# Mutating a minibinder against ribosomal protein eL30

The target was large ribosomal subunit protein eL30 from Euryarchaeota: MVDVASLIRKAVETGEVILGSERTIKGLKNGKIKMVIVSNNCPNEVKEDIRHYCSISGAKFREFNGDNHRLGAACGKPFAVSVLGIVNPGESKILEEEVEMG

The starting design was a 90-residue minibinder: GLSKKEQLAILLKNAAKKAIKKVKKEFGAELVEEVKDEIEKLVSPETLDQSIDVMVEQGQLEKHSDEEIEKMFENHLVEEIRKVVEKHLQ

Here is the predicted structure of the unmutated complex.
């Protein structure tokens, strides 16, 4: 079983990943984003906005099995992250259909 | 005066400078120079600006003093740069 956190880290290191709800929504509106991942404690209002823009743009929407502190750590960051948008997965397999978010 | 975002940008730039100085002391300037592109990605102005925006929206500024934030980033960057150097040596 592949560790989702390690796939996220690989995308951050080798690809192009946007962090934050505001920046991610902007990327969705511009059609840049292939997948959005949200923490399991992402505020419902934010999550529904993201889901809406994902449905319009065709981006995949996934929920991480961890809170914002764990998602931040998965990104290799010392701060919490509730939303990230994957523009380019780089070497990461995170976009492949067989990856489970837990 | 300076906005809070501008103050944080200075703070994070200082943390980055301190982290690079520590890693240069640990591994030597020549080795750090060999991985400077990877280090620059970690500490680029855009990377730091994104970090600030996320911390603001997560409410982290209210949880920590400026000194705590600077130290958190410095310690984190030391670890990240150390990993880059160690991977380079494999």

The target site combined a strand and loop (Val17–Gly20), helical residues including Arg9, Ser21, Arg23 and Asn68, and a loop from Gly76 to Ser82. The binder met it mainly with helices 3 and 4. All structures and binding effects here were computed, not measured.

Each candidate was compared with the baseline, the best design up to that point. Mutations always refer to the binder.

## Gln58→Arg/Glu80→Arg

With Gln58→Arg/Glu80→Arg, the binder was predicted to rank far below the baseline. Gln58, on helix 3, had hydrogen-bonded to target Asn68 and Ser82, while Glu80, on helix 4, had formed a salt bridge with target Arg9. No reliable pose emerged. Crowding at 58 or charge repulsion at 80 may have contributed.

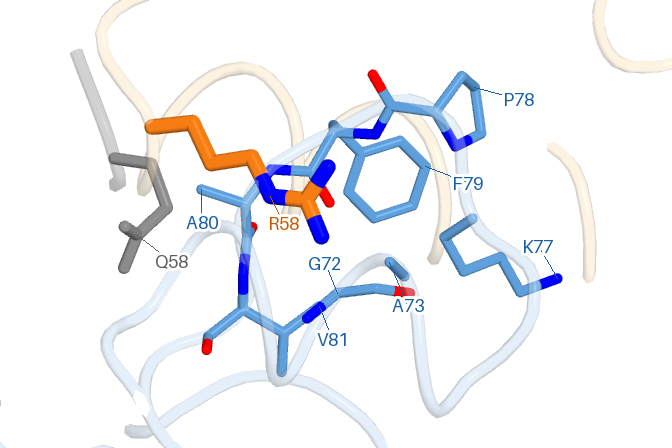
Gln58→Arg overlaid on the baseline pose near target Lys77–Val81, with the old side chain gray, the new one orange and target residues blue. Here and below, any dashes link polar atoms that lie close in one sampled model; some don't hold up in repeat predictions, and the text doesn't count them.

## Val54→Ile/Glu57→Leu/Glu80→Ala

Modelled binding after Val54→Ile/Glu57→Leu/Glu80→Ala moved sharply downward. On helix 3, Val54 had nestled against target Leu19, Phe79 and Val81, and Glu57 had hydrogen-bonded to target Ser21. Leucine and alanine side chains cannot replace glutamate's polar bonds, but the pose was too uncertain to apportion blame.

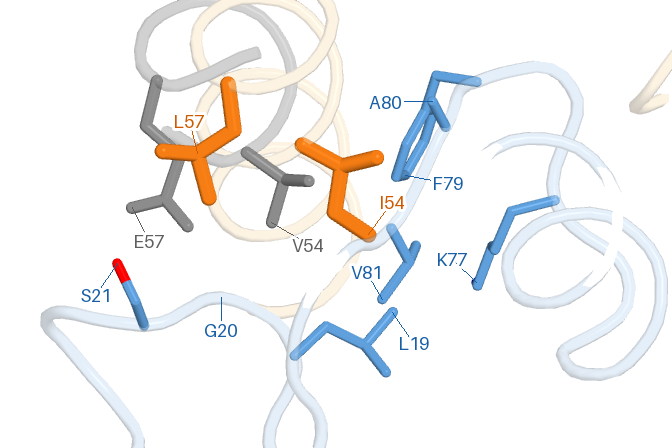
Val54→Ile/Glu57→Leu overlaid on the baseline pose near target Leu19, Ser21 and Phe79.

## Asp53→Glu/Gln60→Tyr/His76→Val

The Asp53→Glu/Gln60→Tyr/His76→Val candidate was predicted to bind far less tightly, without a dependable pose. Asp53, on helix 3, had paired with target Arg23. Loop residue Gln60 and helix 4's His76 had hydrogen-bonded to the target backbone at Ala80 and Gly76, respectively. Any of these fits could have been disturbed.

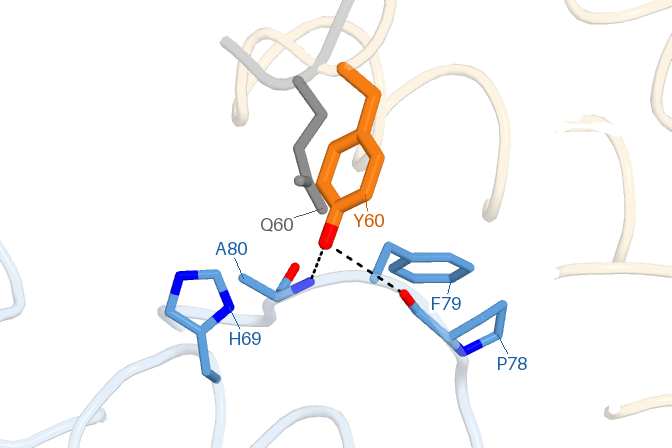
Gln60→Tyr beside target His69, Phe79 and Ala80.

## Glu57→Phe/Lys63→Leu/Glu80→Leu

Under Glu57→Phe/Lys63→Leu/Glu80→Leu, the computed interface became much weaker, and its arrangement was uncertain. Lys63, in a loop, had made no lasting contact, so the likelier cause was putting hydrophobic groups where glutamates had engaged target Ser21 and Arg9.

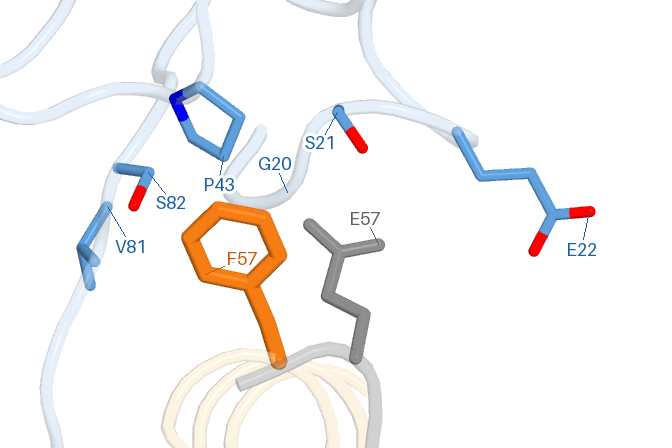
Glu57→Phe overlaid on the baseline pose near target Gly20, Ser21 and Glu22.

## Glu80→Gly

As for Glu80→Gly, the binder ended up with far worse predicted binding and no trustworthy pose. Like the other substitutions here, it removed the charge that paired with target Arg9, suggesting that the starting design relied on that bridge. Glycine may also have loosened helix 4.

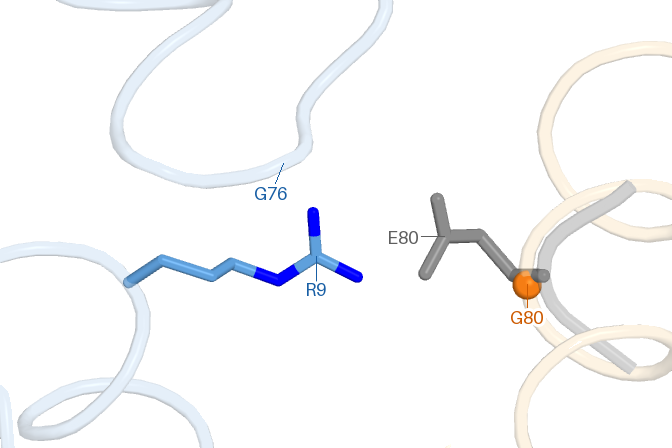
Glu80→Gly overlaid on the baseline pose near target Arg9 and Gly76.

## Asp49→Ser/Asp53→Leu/Gln58→Ala

For Asp49→Ser/Asp53→Leu/Gln58→Ala, binding was expected to be far weaker than the baseline's. Asp49, on helix 3, had only grazed target Arg23. The other mutations removed the groups bonding to target Arg23, Asn68 and Ser82, plausibly explaining why no convincing pose was found.

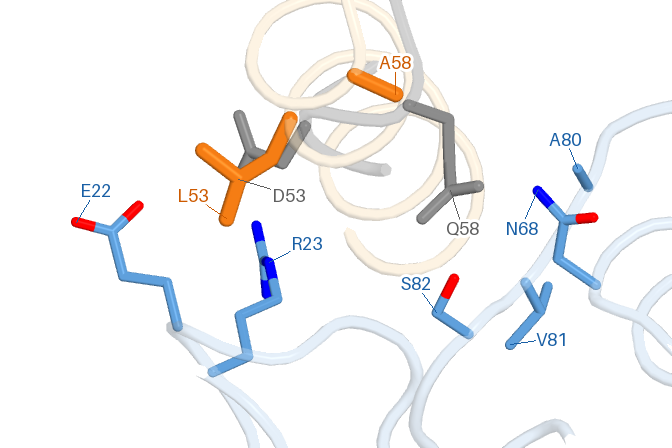
Asp53→Leu/Gln58→Ala overlaid on the baseline pose near target Arg23, Asn68 and Ser82.

## Ser51→Tyr

With Ser51→Tyr, the binder was predicted to rank alongside the baseline. Serine, on helix 3, had touched target Phe79. Tyrosine kept that contact and also packed against and hydrogen-bonded to target Lys77. The added contacts brought no clear benefit, and the starting design remained the baseline.

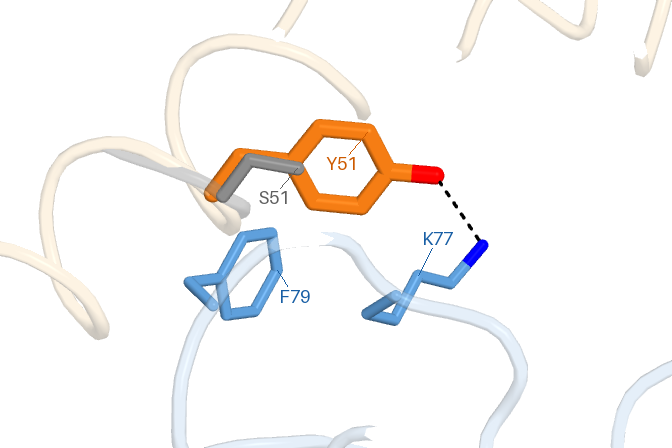
Ser51→Tyr beside target Lys77 and Phe79.

## Lys41→Thr/Asp49→Val/His76→Ile

Modelled binding after Lys41→Thr/Asp49→Val/His76→Ile fell steeply, leaving the pose unresolved. Lys41, on helix 2, had hydrogen-bonded to the backbone of target Glu13, and His76 to that of Gly76. Threonine's short reach and isoleucine's nonpolar side chain may have forfeited those bonds, though neither was tested alone.

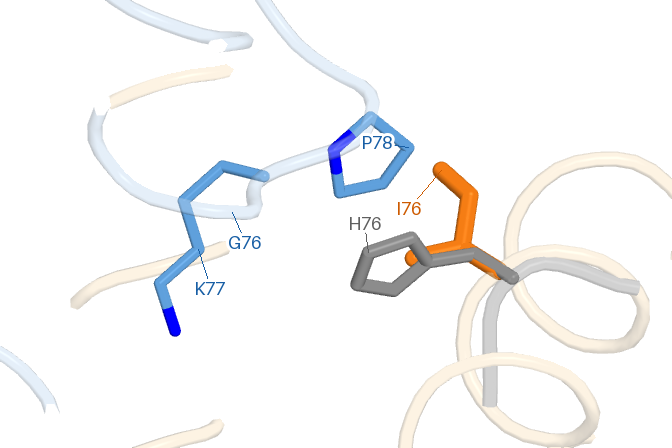
His76→Ile overlaid on the baseline pose near target Gly76, Lys77 and Pro78.

## Gln58→Glu

The Gln58→Glu candidate was predicted to bind more tightly and became the baseline. Glutamate kept the hydrogen bonds to target Asn68 and Ser82 and the contact with Ala80. It added packing against Val81 and Ser82 and a hydrogen bond to the Ser82 backbone. A carboxylate accepts hydrogen bonds through both oxygens, which probably suited this cluster of donors.

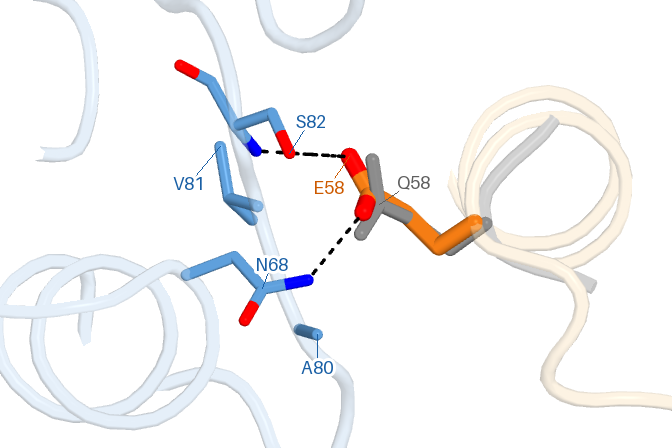
Gln58→Glu beside target Asn68, Ala80, Val81 and Ser82.

## Glu46→Gln

Under Glu46→Gln, the computed interface became neither stronger nor weaker, so the mutation was left behind. Glu46, on helix 3, had paired with target Arg23 in the starting design but no longer made steady contact. Nor did glutamine, so little was apparently at stake.

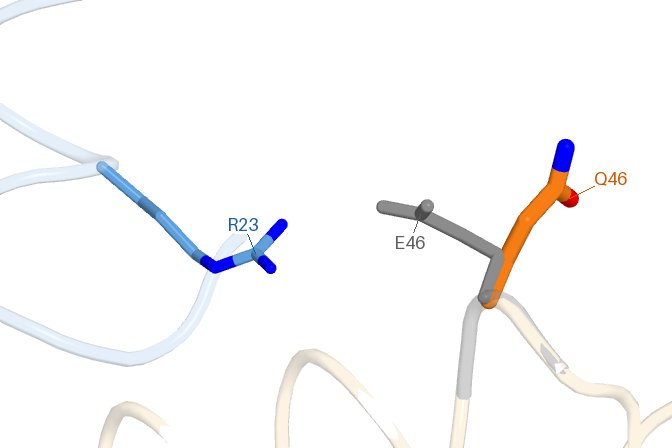
Glu46→Gln near target Arg23.

## Gln7→Lys/Glu38→Lys/Gln60→Glu

As for Gln7→Lys/Glu38→Lys/Gln60→Glu, the binder ended up with better predicted binding, and all three mutations were carried forward. Positions 7 and 38, on helices 1 and 2, made no persistent target contact before or after. Gln60 had only brushed the target in this baseline, whereas Glu60 lay against target Phe79 and hydrogen-bonded to the Ala80 backbone. That was the visible gain, although the lysines may have helped indirectly.

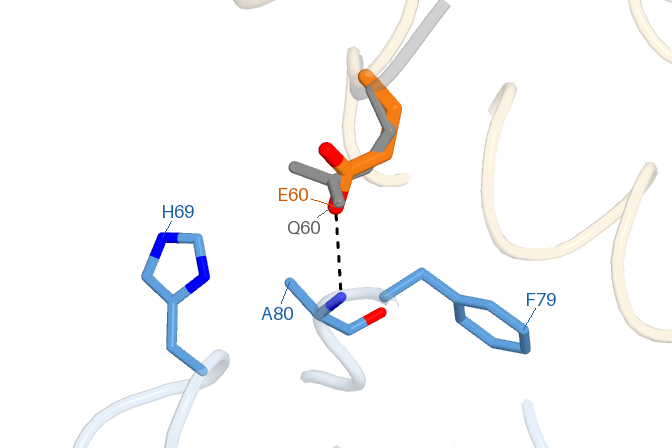
Gln60→Glu beside target His69, Phe79 and Ala80.

## Ser51→Tyr/Phe73→Ile

For Ser51→Tyr/Phe73→Ile, binding was expected to be stronger, and this candidate became the baseline. Tyr51 packed against target Lys77 as well as Phe79. On helix 4, the smaller Ile73 kept Phe79 but gave up target Pro78, which binder Met72 now touched. Tyr51 had been neutral on an earlier baseline and Ile73 was never tested alone, so neither earned sole credit.

Binder His76 lost its bond to target Gly76, and Glu80 its bridge to target Arg9. Those contacts were apparently dispensable in this setting.

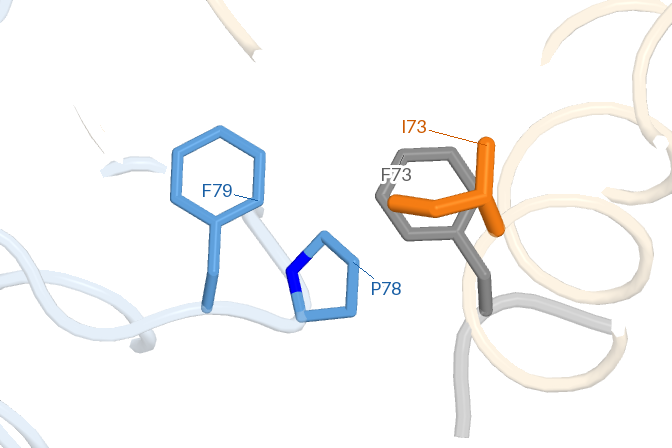
Phe73→Ile beside target Pro78 and Phe79.

## Asp49→Glu

With Asp49→Glu, the binder was predicted to rank level with the baseline, which stayed unchanged. The longer acidic side chain still only skimmed target Arg23.

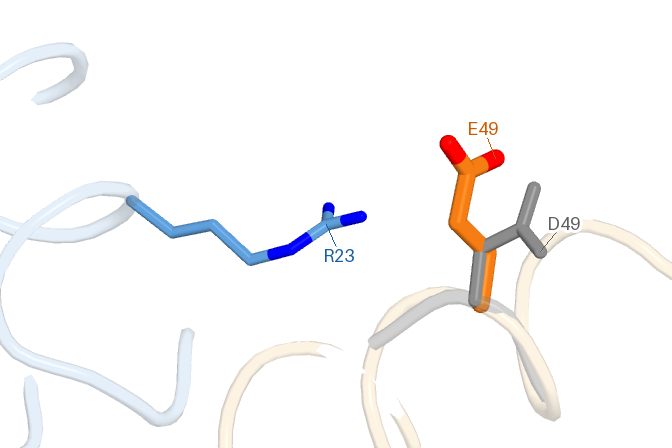
Asp49→Glu near target Arg23.

## Glu57→Pro/Lys63→Met

Modelled binding after Glu57→Pro/Lys63→Met dropped sharply, and the binder adopted a different pose. Glu57 had packed against target Gly20 and Ser21 and hydrogen-bonded to Ser21 and the Ser21–Glu22 backbone. Lys63 had lightly touched target Asn68 and His69. Neither replacement held a contact. Proline, which lacks a carboxylate and disrupts helices, was the likelier cause.

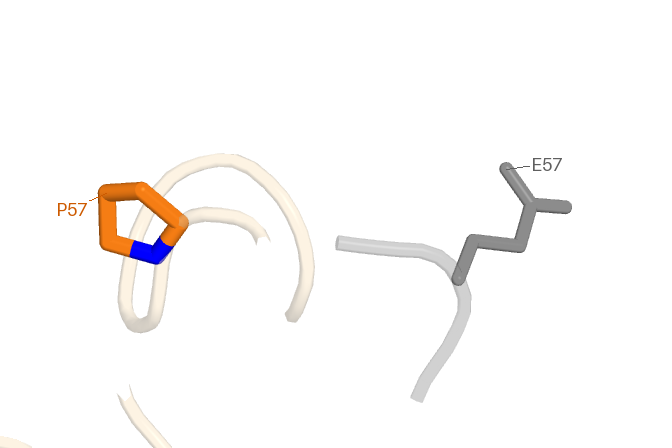
Glu57→Pro, with the old binder overlaid on the new pose.

## Glu46→Leu/Asp53→Leu/Glu57→Asp

The Glu46→Leu/Asp53→Leu/Glu57→Asp candidate was predicted to bind far less tightly. Position 46 stayed out of contact, while Leu53 traded the salt bridge with target Arg23 for simple packing. Asp57 still hydrogen-bonded to target Ser21 but lost the backbone bonds and packing, suggesting that reach mattered as well as charge. A new hydrogen bond from binder Tyr51 to target Lys77 did not compensate.

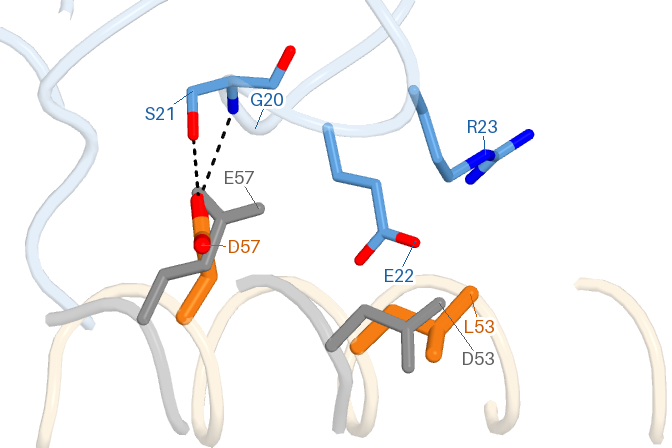
Asp53→Leu/Glu57→Asp beside target Gly20, Ser21, Glu22 and Arg23.

## Met55→Trp

Under Met55→Trp, the computed interface became weaker. Both side chains, on helix 3, rested against target Phe79, but tryptophan's bulk seemed to shift its neighbours. Binder Glu60 lost its hold on target Phe79 and Ala80, and Glu57 its bond to the target's Glu22 backbone. New bonds from binder Tyr51, Glu60 and Lys83 to target Lys77, His69 and Glu13, respectively, did not make up the difference.

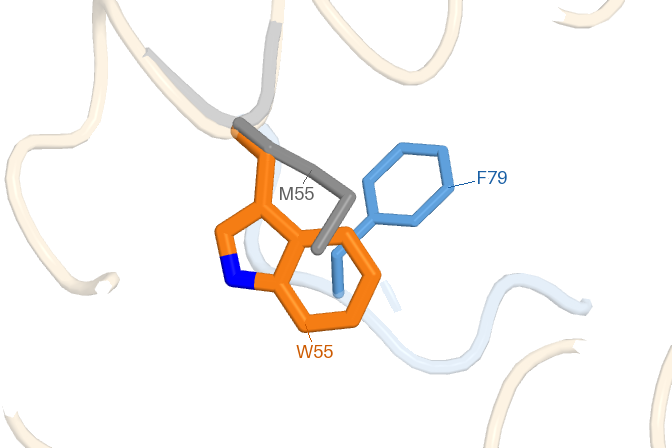
Met55→Trp beside target Phe79.

## The resulting design

The best design carried Gln7→Lys/Glu38→Lys/Ser51→Tyr/Gln58→Glu/Gln60→Glu/Phe73→Ile. It was predicted to bind far better than the starting design, with a confidently modelled interface.

Its sequence was: GLSKKEKLAILLKNAAKKAIKKVKKEFGAELVEEVKDKIEKLVSPETLDQYIDVMVEEGELEKHSDEEIEKMIENHLVEEIRKVVEKHLQ

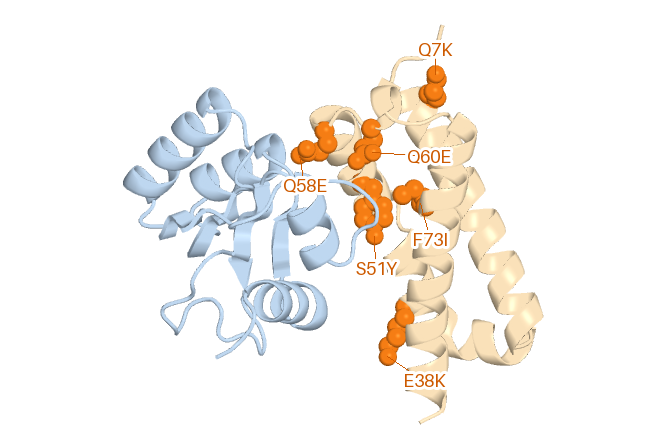
The whole final complex, with the target pale blue, the binder pale orange and the mutated side chains as orange spheres.

## What this target wants from a binder

The predictions favored a snug, largely hydrophobic patch around target Phe79, made by binder Tyr51, Val54, Met55 and Ile73, with Met72 and His76 covering target Pro78.

Around that patch, they favored polar groups that reached the target's backbone: Gln50 to Leu19, Glu57 to Ser21 and Glu22, Glu58 to Ser82, and Glu60 to Ala80. Binder Asp53 supplied the charge partner for target Arg23. Glu58 had the clearest support, having improved predicted binding on its own.

The predictions disfavored tryptophan at 55 and, on the starting design, glycine at 80. Candidates that replaced Asp53, Glu57 or His76 also fared badly, although always with other mutations present. Conservative changes at the peripheral positions 46 and 49 made little difference.